Client: The site on this archease domain-containing protein from Cyclobacteriaceae mixes acidic side chains, greasy ones and exposed backbone. How does a minibinder cover the greasy parts without stranding polar groups away from water?

The target: MTEILLINLIRMKTVEYLPHIADIRMKIQGSTQEELFRAGMEGIGRILKTSVFESVAKADQIQQFSLDSVDITALLVEFLNEVLMYSHTQKAVFLKLEIGYIDEHKLTAKIFGIRVEDFDDDIKAVTYHEADVIINESGIFETIIVLDI

The starting binder: MKLSKKEVFEEMLEEFKEDIDEDELKELFKDPEKFFEFAREVLKKLYEEDKEKYKKRRDSLNYLIKKYFIYVNQ

In silico complex, binder last:
């Protein structure tokens, strides 16, 4: 939110209400569990630096990891936090996901990203708030993911 | 920019005070692989034994795991 500066020409006093870190609620959907996870990673990446998704640059950052979680919602939140952790440590935006194995508890994944000089916005954490992976009436996987910024 | 060892450890101590004593936590702090194994086991045990505590702790635990990961890789 951009603040408007109020100015008195004879005397000056200013108050700026800077954007506070607020939760971002993103709704993601996928026709499969894999597509849902891809949607979540894209959502993270676009907040971090959306221009990466409009470039033709080749991925120069690769990370591989495995997860074992208690349910599909936990697996997704842990996956997105893993993506976020690597984004911070590698200073990269990850935009491609290769899945070796996935079910409701386990994931083996390779993520491909592009190193960046800075991020447009930061994300402190992917939270469990409102996270609840369901298959809706159309047979589509979906959830809301609340990001702490 | 850099995470402080003192701050990360104090947060770990506060989060895990009911799970492990301070001396054992100091040893885990030195060994990232053992720390991550411990933290994941706490979460799985909570899920199996006390789902209310699991729901209350999962966000703070995941955040601390992320913070520790960043700390050891900085």
């Amino acid at each position: 939110m951009t603040e408007i500066l109020l100015i008195n020409l004879i005397r000056m006093k200013t108050v700026e209400y800077l954007p506070h870190i607020a939760d971002i609620r993103m709704k993601i959907q996928g026709s499969t569990q894999e597509e849902l996870f891809r949607a979540g990673m894209e959502g993270i990446g676009r907040i971090l630096k959306t221009s990466v998704f409009e470039s033709v640059a080749k991925a120069d950052q690769i990370q591989q990891f495995s997860l074992d979680s208690v349910d599909i919602t936990a697996l997704l939140v842990e996956f997105l936090n893993e993506v976020l952790m690597y984004s911070h440590t590698q200073k990269a935006v990850f935009l491609k996901l290769e899945i070796g194995y996935i079910d409701e508890h386990k994931l083996t994944a390779k993520i491909f990203g592009i190193r960046v000089e800075d991020f447009d916005d930061d994300i402190k954490a992917v939270t469990y708030h409102e996270a609840d992976v369901i298959i809706n009436e159309s047979g589509i996987f979906e959830t809301i993911i609340v990001l702490d910024i | 920019m850099k995470l402080s060892k003192k701050e990360v450890f104090e947060e770990m101590l506060e989060e895990f005070k009911e799970d492990i004593d301070e001396d054992e936590l100091k040893e885990l702090f030195k060994d990232p692989e053992k720390f991550f194994e411990f933290a994941r086991e706490v979460l799985k045990k909570l899920y199996e034994e006390d789902k209310e505590k699991y729901k209350k702790r999962r966000d703070s635990l995941n955040y601390l795991i992320k913070k520790y990961f960043i700390y050891v890789n900085q």

Consultant: We can compare each design with the best one so far, the reference. All structures and binding effects here are computed predictions, not experimental measurements.

Client: Binder D59, in helix 4, lies against target T127 and Y128 and hydrogen-bonds to the Y128 backbone. Assume D59→F is introduced. Is binding predicted to drop?

Consultant: Yes, it is, so the reference stays. The design has no reliable placement on the target. Phenylalanine's side chain cannot make that hydrogen bond, which may be why.

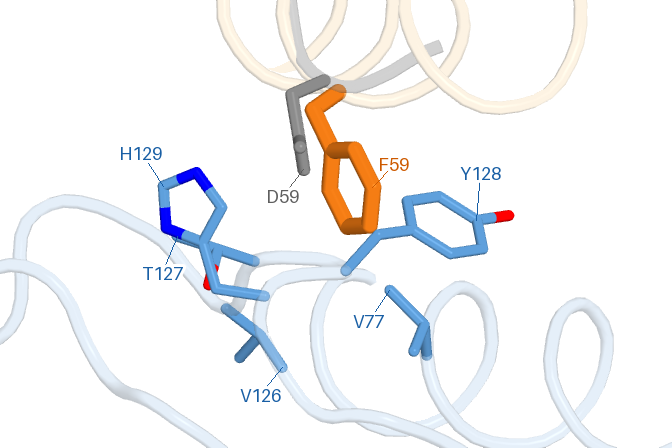
D59→F overlaid on the reference pose near target T127 and Y128, with the old side chain gray, the new one orange and target residues blue. Dashes in these pictures mark polar contacts in a single prediction; the text follows the consensus of the predictions, so the two can differ.

Client: Can I order D59→S, at that same loop contact, without worrying about losing binding?

Consultant: No, binding is expected to fall, and the binder's placement is again uncertain. Serine can hydrogen-bond, but it is uncharged and perhaps too short to reach.

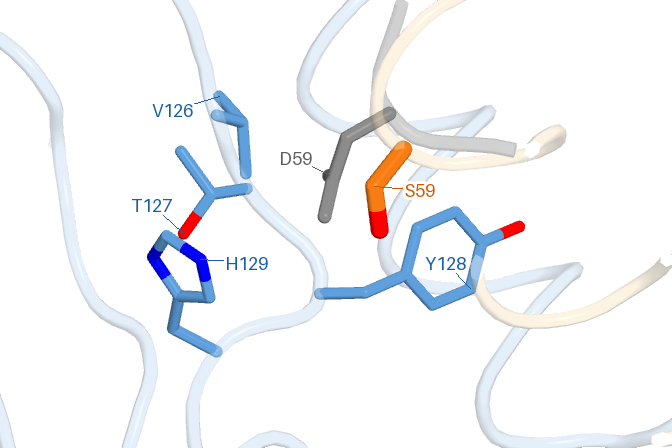
D59→S overlaid on the reference pose, beside target V126, T127, Y128 and H129.

Client: Binder K66, in helix 4, touches target L84 and M85 and hydrogen-bonds to H88 and the K124 backbone. True or false: K66→I would favor binding.

Consultant: True, by a large predicted margin, and this becomes the reference. I66 nestles against target M85 and A125. Binder N62 gains hydrogen bonds to target N81 and the V126 backbone, and binder K44 meets target V70. This greasy patch probably prefers a hydrocarbon to a partly buried charge.

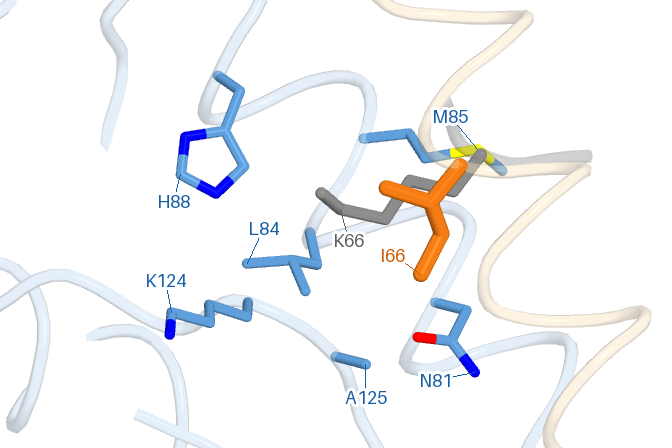
K66→I among target L84, M85, H88, K124 and A125.

Client: Binder R40, in helix 3, forms salt bridges with target E78 and E82. Is binding worse or better with R40→I?

Consultant: Worse, in the prediction. I40 finds no lasting partner on the target. The likely cost is the loss of a long, positive side chain facing those acids, so R40 stays.

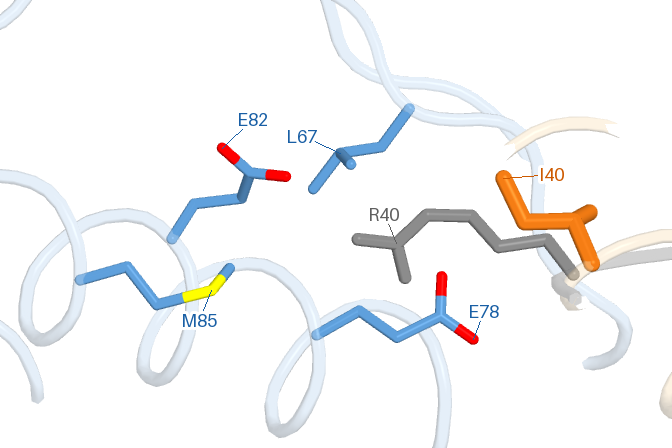
R40→I with target L67, E78, E82 and M85.

Client: In this reference, binder D59 still touches target Y128 and bonds to its backbone. Suppose D59→G goes in. Is binding predicted to drop?

Consultant: Yes, steeply, and no dependable pose emerges. Glycine has no side chain to reach the loop, and its flexibility may also loosen helix 4.

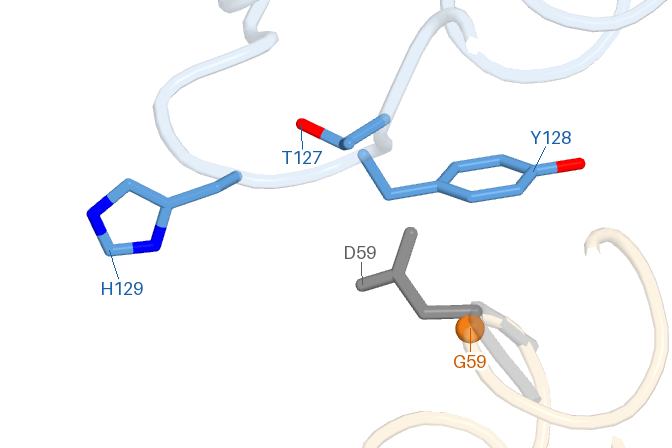
D59→G overlaid on the reference pose, near target T127, Y128 and H129.

Client: Binder N62, in helix 4, hydrogen-bonds to target N81 and the V126 backbone. Can I order N62→Y without losing binding?

Consultant: No, predicted binding falls sharply. Y62 contacts target N81 and M85 and hydrogen-bonds to E82, but the binder shifts. Its I70 reaches target K124, while its D59 loses target Y128 and its K44 loses target V70. The ring seems too bulky to fit without displacing other contacts.

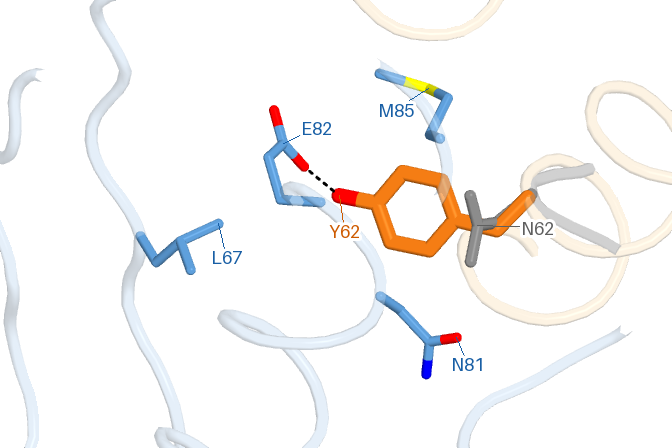
N62→Y near target N81, E82 and M85, with the old binder overlaid on the new pose.

Client: Binder I66 rests on target M85 and A125. True or false: I66→L would favor binding.

Consultant: False; it is predicted to disfavor binding strongly. Leucine touches the same residues, so the contacts don't explain it. Isoleucine branches closer to the backbone, and that shape may simply fit better. The reference keeps I66.

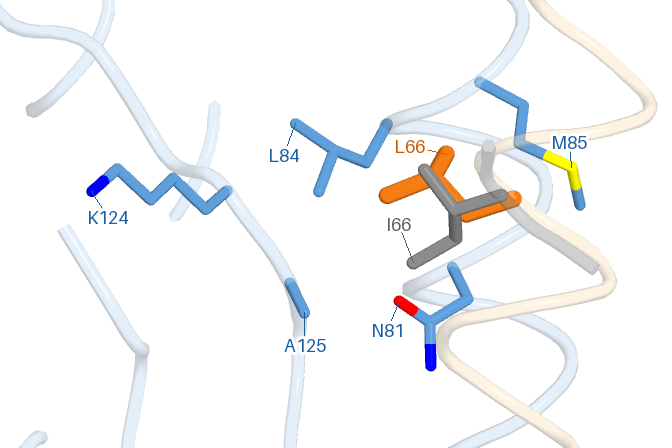
I66→L among target L84, M85, K124 and A125.

Client: Binder I65, in helix 4, only grazes target M85. Is binding worse or better with I65→K?

Consultant: Better, by prediction, and the mutation joins I66 in the reference. K65 forms a salt bridge with target E82 and lies along M85. Lysine plausibly suits both, offering its charged tip to the acid and its hydrocarbon stem to the methionine.

Other contacts rearrange. Binder R40 gives up target E82 and bonds to the D68 backbone, while binder K44 leaves target D68 and V70. Binder Y47 and Y54 pick up target D71 and V70, respectively.

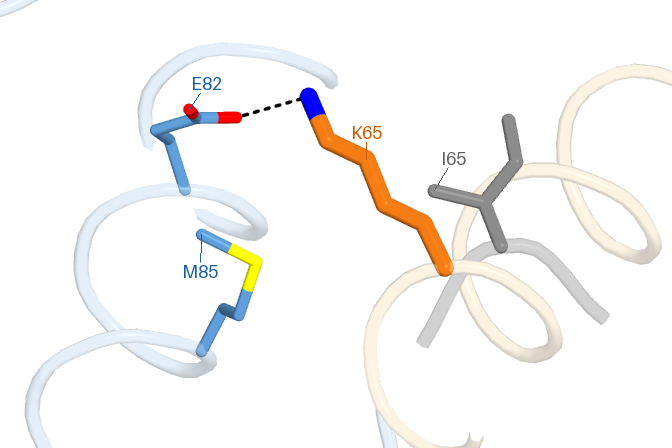
I65→K beside target E82 and M85.

Client: Binder D59 now sits against target T127 and Y128, with its bond to the backbone intact. Assume D59→P is introduced. Is binding predicted to drop?

Consultant: Yes, greatly, with no trustworthy pose. Proline cannot supply that hydrogen bond, and it lacks the backbone NH that helices normally use, so it may distort helix 4 too.

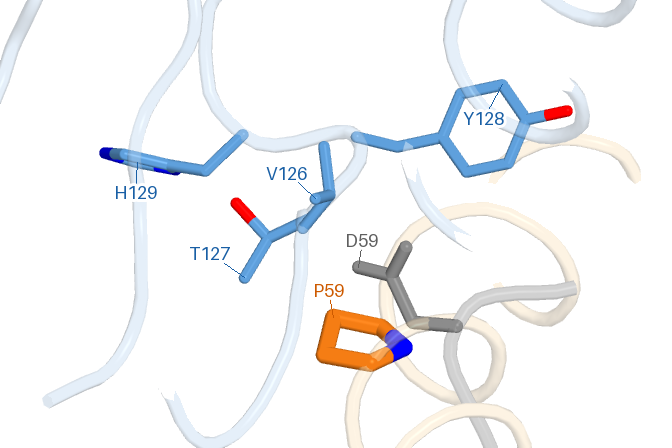
D59→P beside target V126, T127, Y128 and H129.

Client: Binder F36, in helix 3, has no consistent contact with the target. Can I safely order F36→K?

Consultant: Yes, binding is expected to hold about steady, though the reference keeps F36. K36 forms a salt bridge with target E82, binder N62 bonds to target E78, and binder I66 regains target A125. However, binder Y47 and Y54 lose target D71 and V70. The changes may cancel, and E82 already has a partner in binder K65.

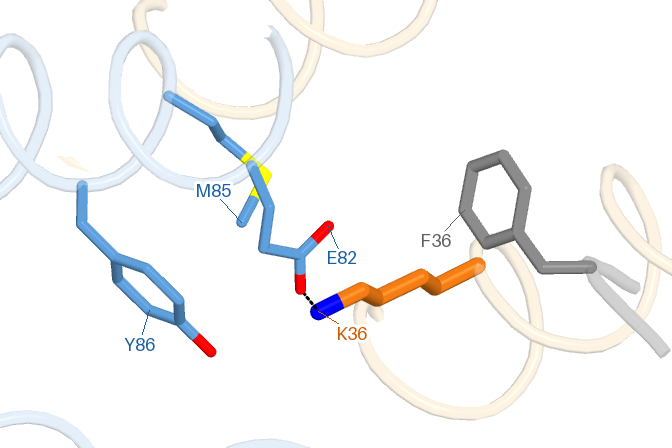
F36→K with target E82, M85 and Y86.

Client: Binder Y63, in helix 4, leans on target K124 and A125. True or false: Y63→R would favor binding.

Consultant: False; modelled binding is far weaker. R63 makes a salt bridge with target D148, while binder R40 loses its bond to the target D68 backbone. The new charge pair apparently cannot replace the packing of the aromatic ring.

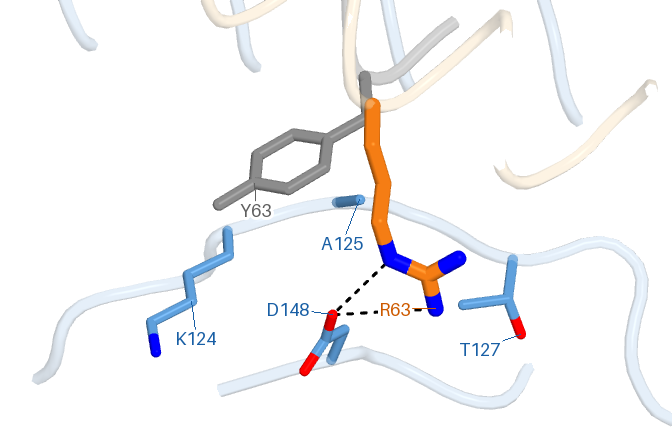
Y63→R near target K124, A125, T127 and D148.

Client: In the present reference, binder N62 rests against target N81. Is binding worse or better with N62→S?

Consultant: It is computed to be worse. S62 hydrogen-bonds to target N81, and binder Y63 to target D148, but binder R40 loses the target D68 backbone and binder Y47 loses target D71. Serine may underfill a space that tyrosine overfills.

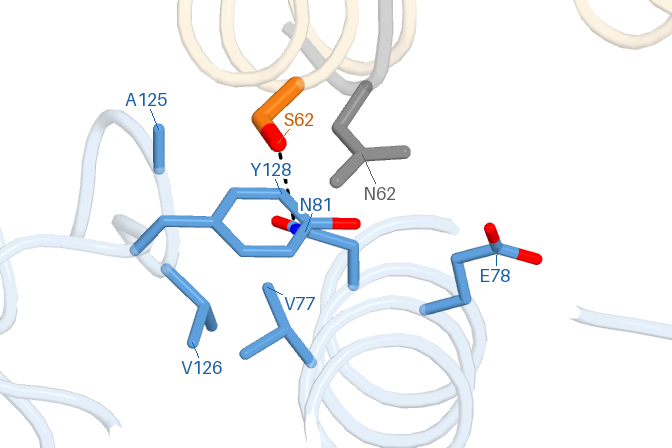
N62→S among target V77, E78, N81 and V126.

Client: Binder L61, in helix 4, makes no sustained target contact. Suppose L61→I goes in. Is binding predicted to drop?

Consultant: Yes, it is, although I61 doesn't engage the target either. Binder N62 and Y63 gain hydrogen bonds, while binder R40 and Y47 lose their holds on the target's D68 backbone and D71. The effect looks indirect, perhaps through the way the binder's helices pack together.

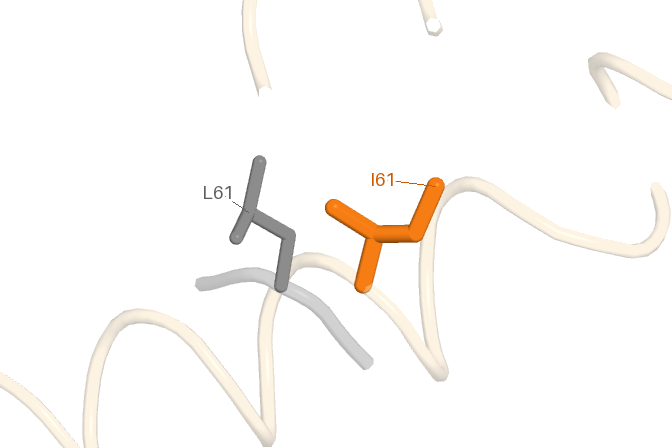
L61→I, with no target residue near enough to be drawn.

Client: Back to binder D59, against target T127 and Y128 and bonded to the latter's backbone. Can I order D59→N without losing binding?

Consultant: No, binding is predicted to drop. N59 keeps those contacts, although binder Y54 loses target A74. Since the shape hardly changes, charge may be what matters: a carboxylate generally accepts hydrogen bonds more strongly than an amide.

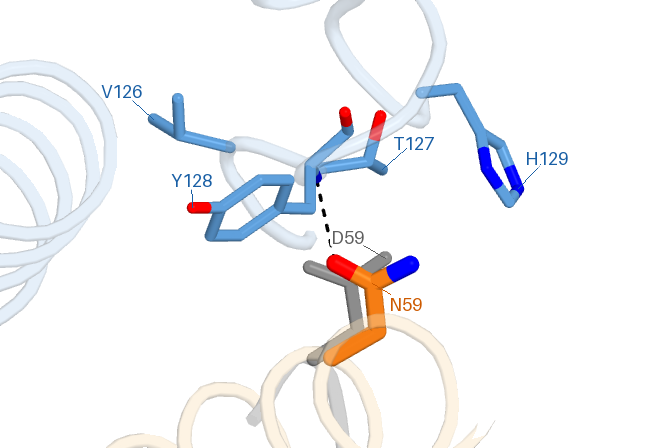
D59→N beside target V126, T127, Y128 and H129.

Client: True or false: with I66 and K65 in the binder, D59→F at that same loop contact would favor binding.

Consultant: False; predicted binding is far below the reference, and the pose is unresolved. The gains elsewhere apparently cannot make up for a bulky ring where aspartate meets the target backbone.

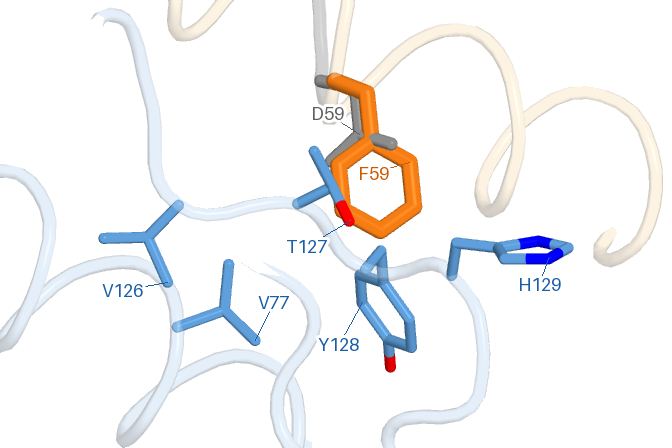
D59→F overlaid on the reference pose, near target V77, T127, Y128 and H129.

Client: Binder K65 pairs with target E82 and lies along M85. Is binding worse or better with K65→N?

Consultant: Much worse, in the prediction. N65 loses the salt bridge and only brushes M85. Binder K44 and N62 regain polar contacts, while binder R40 and Y47 lose the target's D68 backbone and D71. Like isoleucine here, asparagine probably lacks the reach and charge to serve both neighbors.

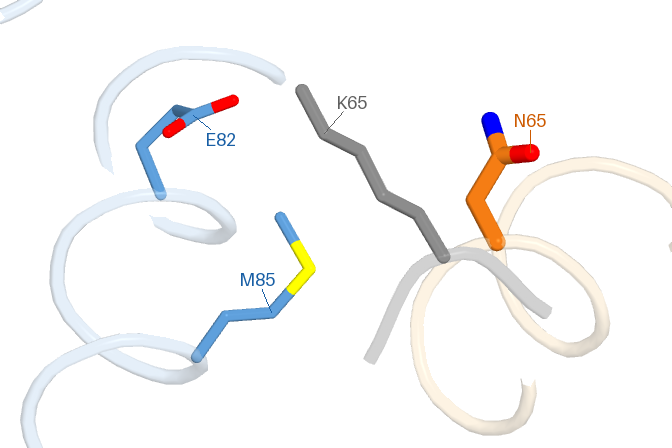
K65→N beside target E82 and M85.

Client: Which design comes out best overall?

Consultant: The one carrying K66→I + I65→K. It is predicted to bind far better than the start, with a confidently modelled interface.

Its sequence: MKLSKKEVFEEMLEEFKEDIDEDELKELFKDPEKFFEFAREVLKKLYEEDKEKYKKRRDSLNYLKIKYFIYVNQ

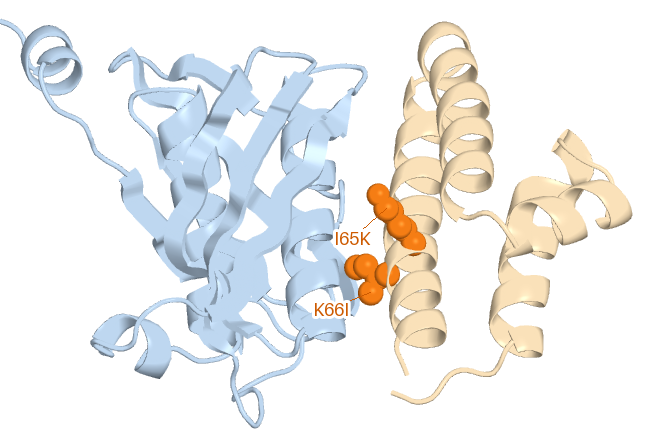
The whole final complex, with the target pale blue, the binder pale orange and the side chains from K66→I + I65→K as orange spheres.

Client: So what does this target want from a binder?

Consultant: The predictions favor an interface carried mainly by binder helix 4. They favor isoleucine at 66 against target L84 and M85, lysine at 65 spanning target M85 and E82, and aspartate at 59 on the target Y128 backbone. Position 62 suits a medium-sized polar asparagine beside target N81, and 63 an aromatic tyrosine over target K124 and A125. From helix 3, arginine at 40 supplies positive charge near the target's acids, and tyrosine at 47 covers target V70 and D71.

They argue against replacing binder D59, putting lysine on the greasy patch, or resizing position 62. Even swaps between leucine and isoleucine, at 61 or 66, lower predicted binding, and an added salt bridge need not help when existing packing is lost along the way.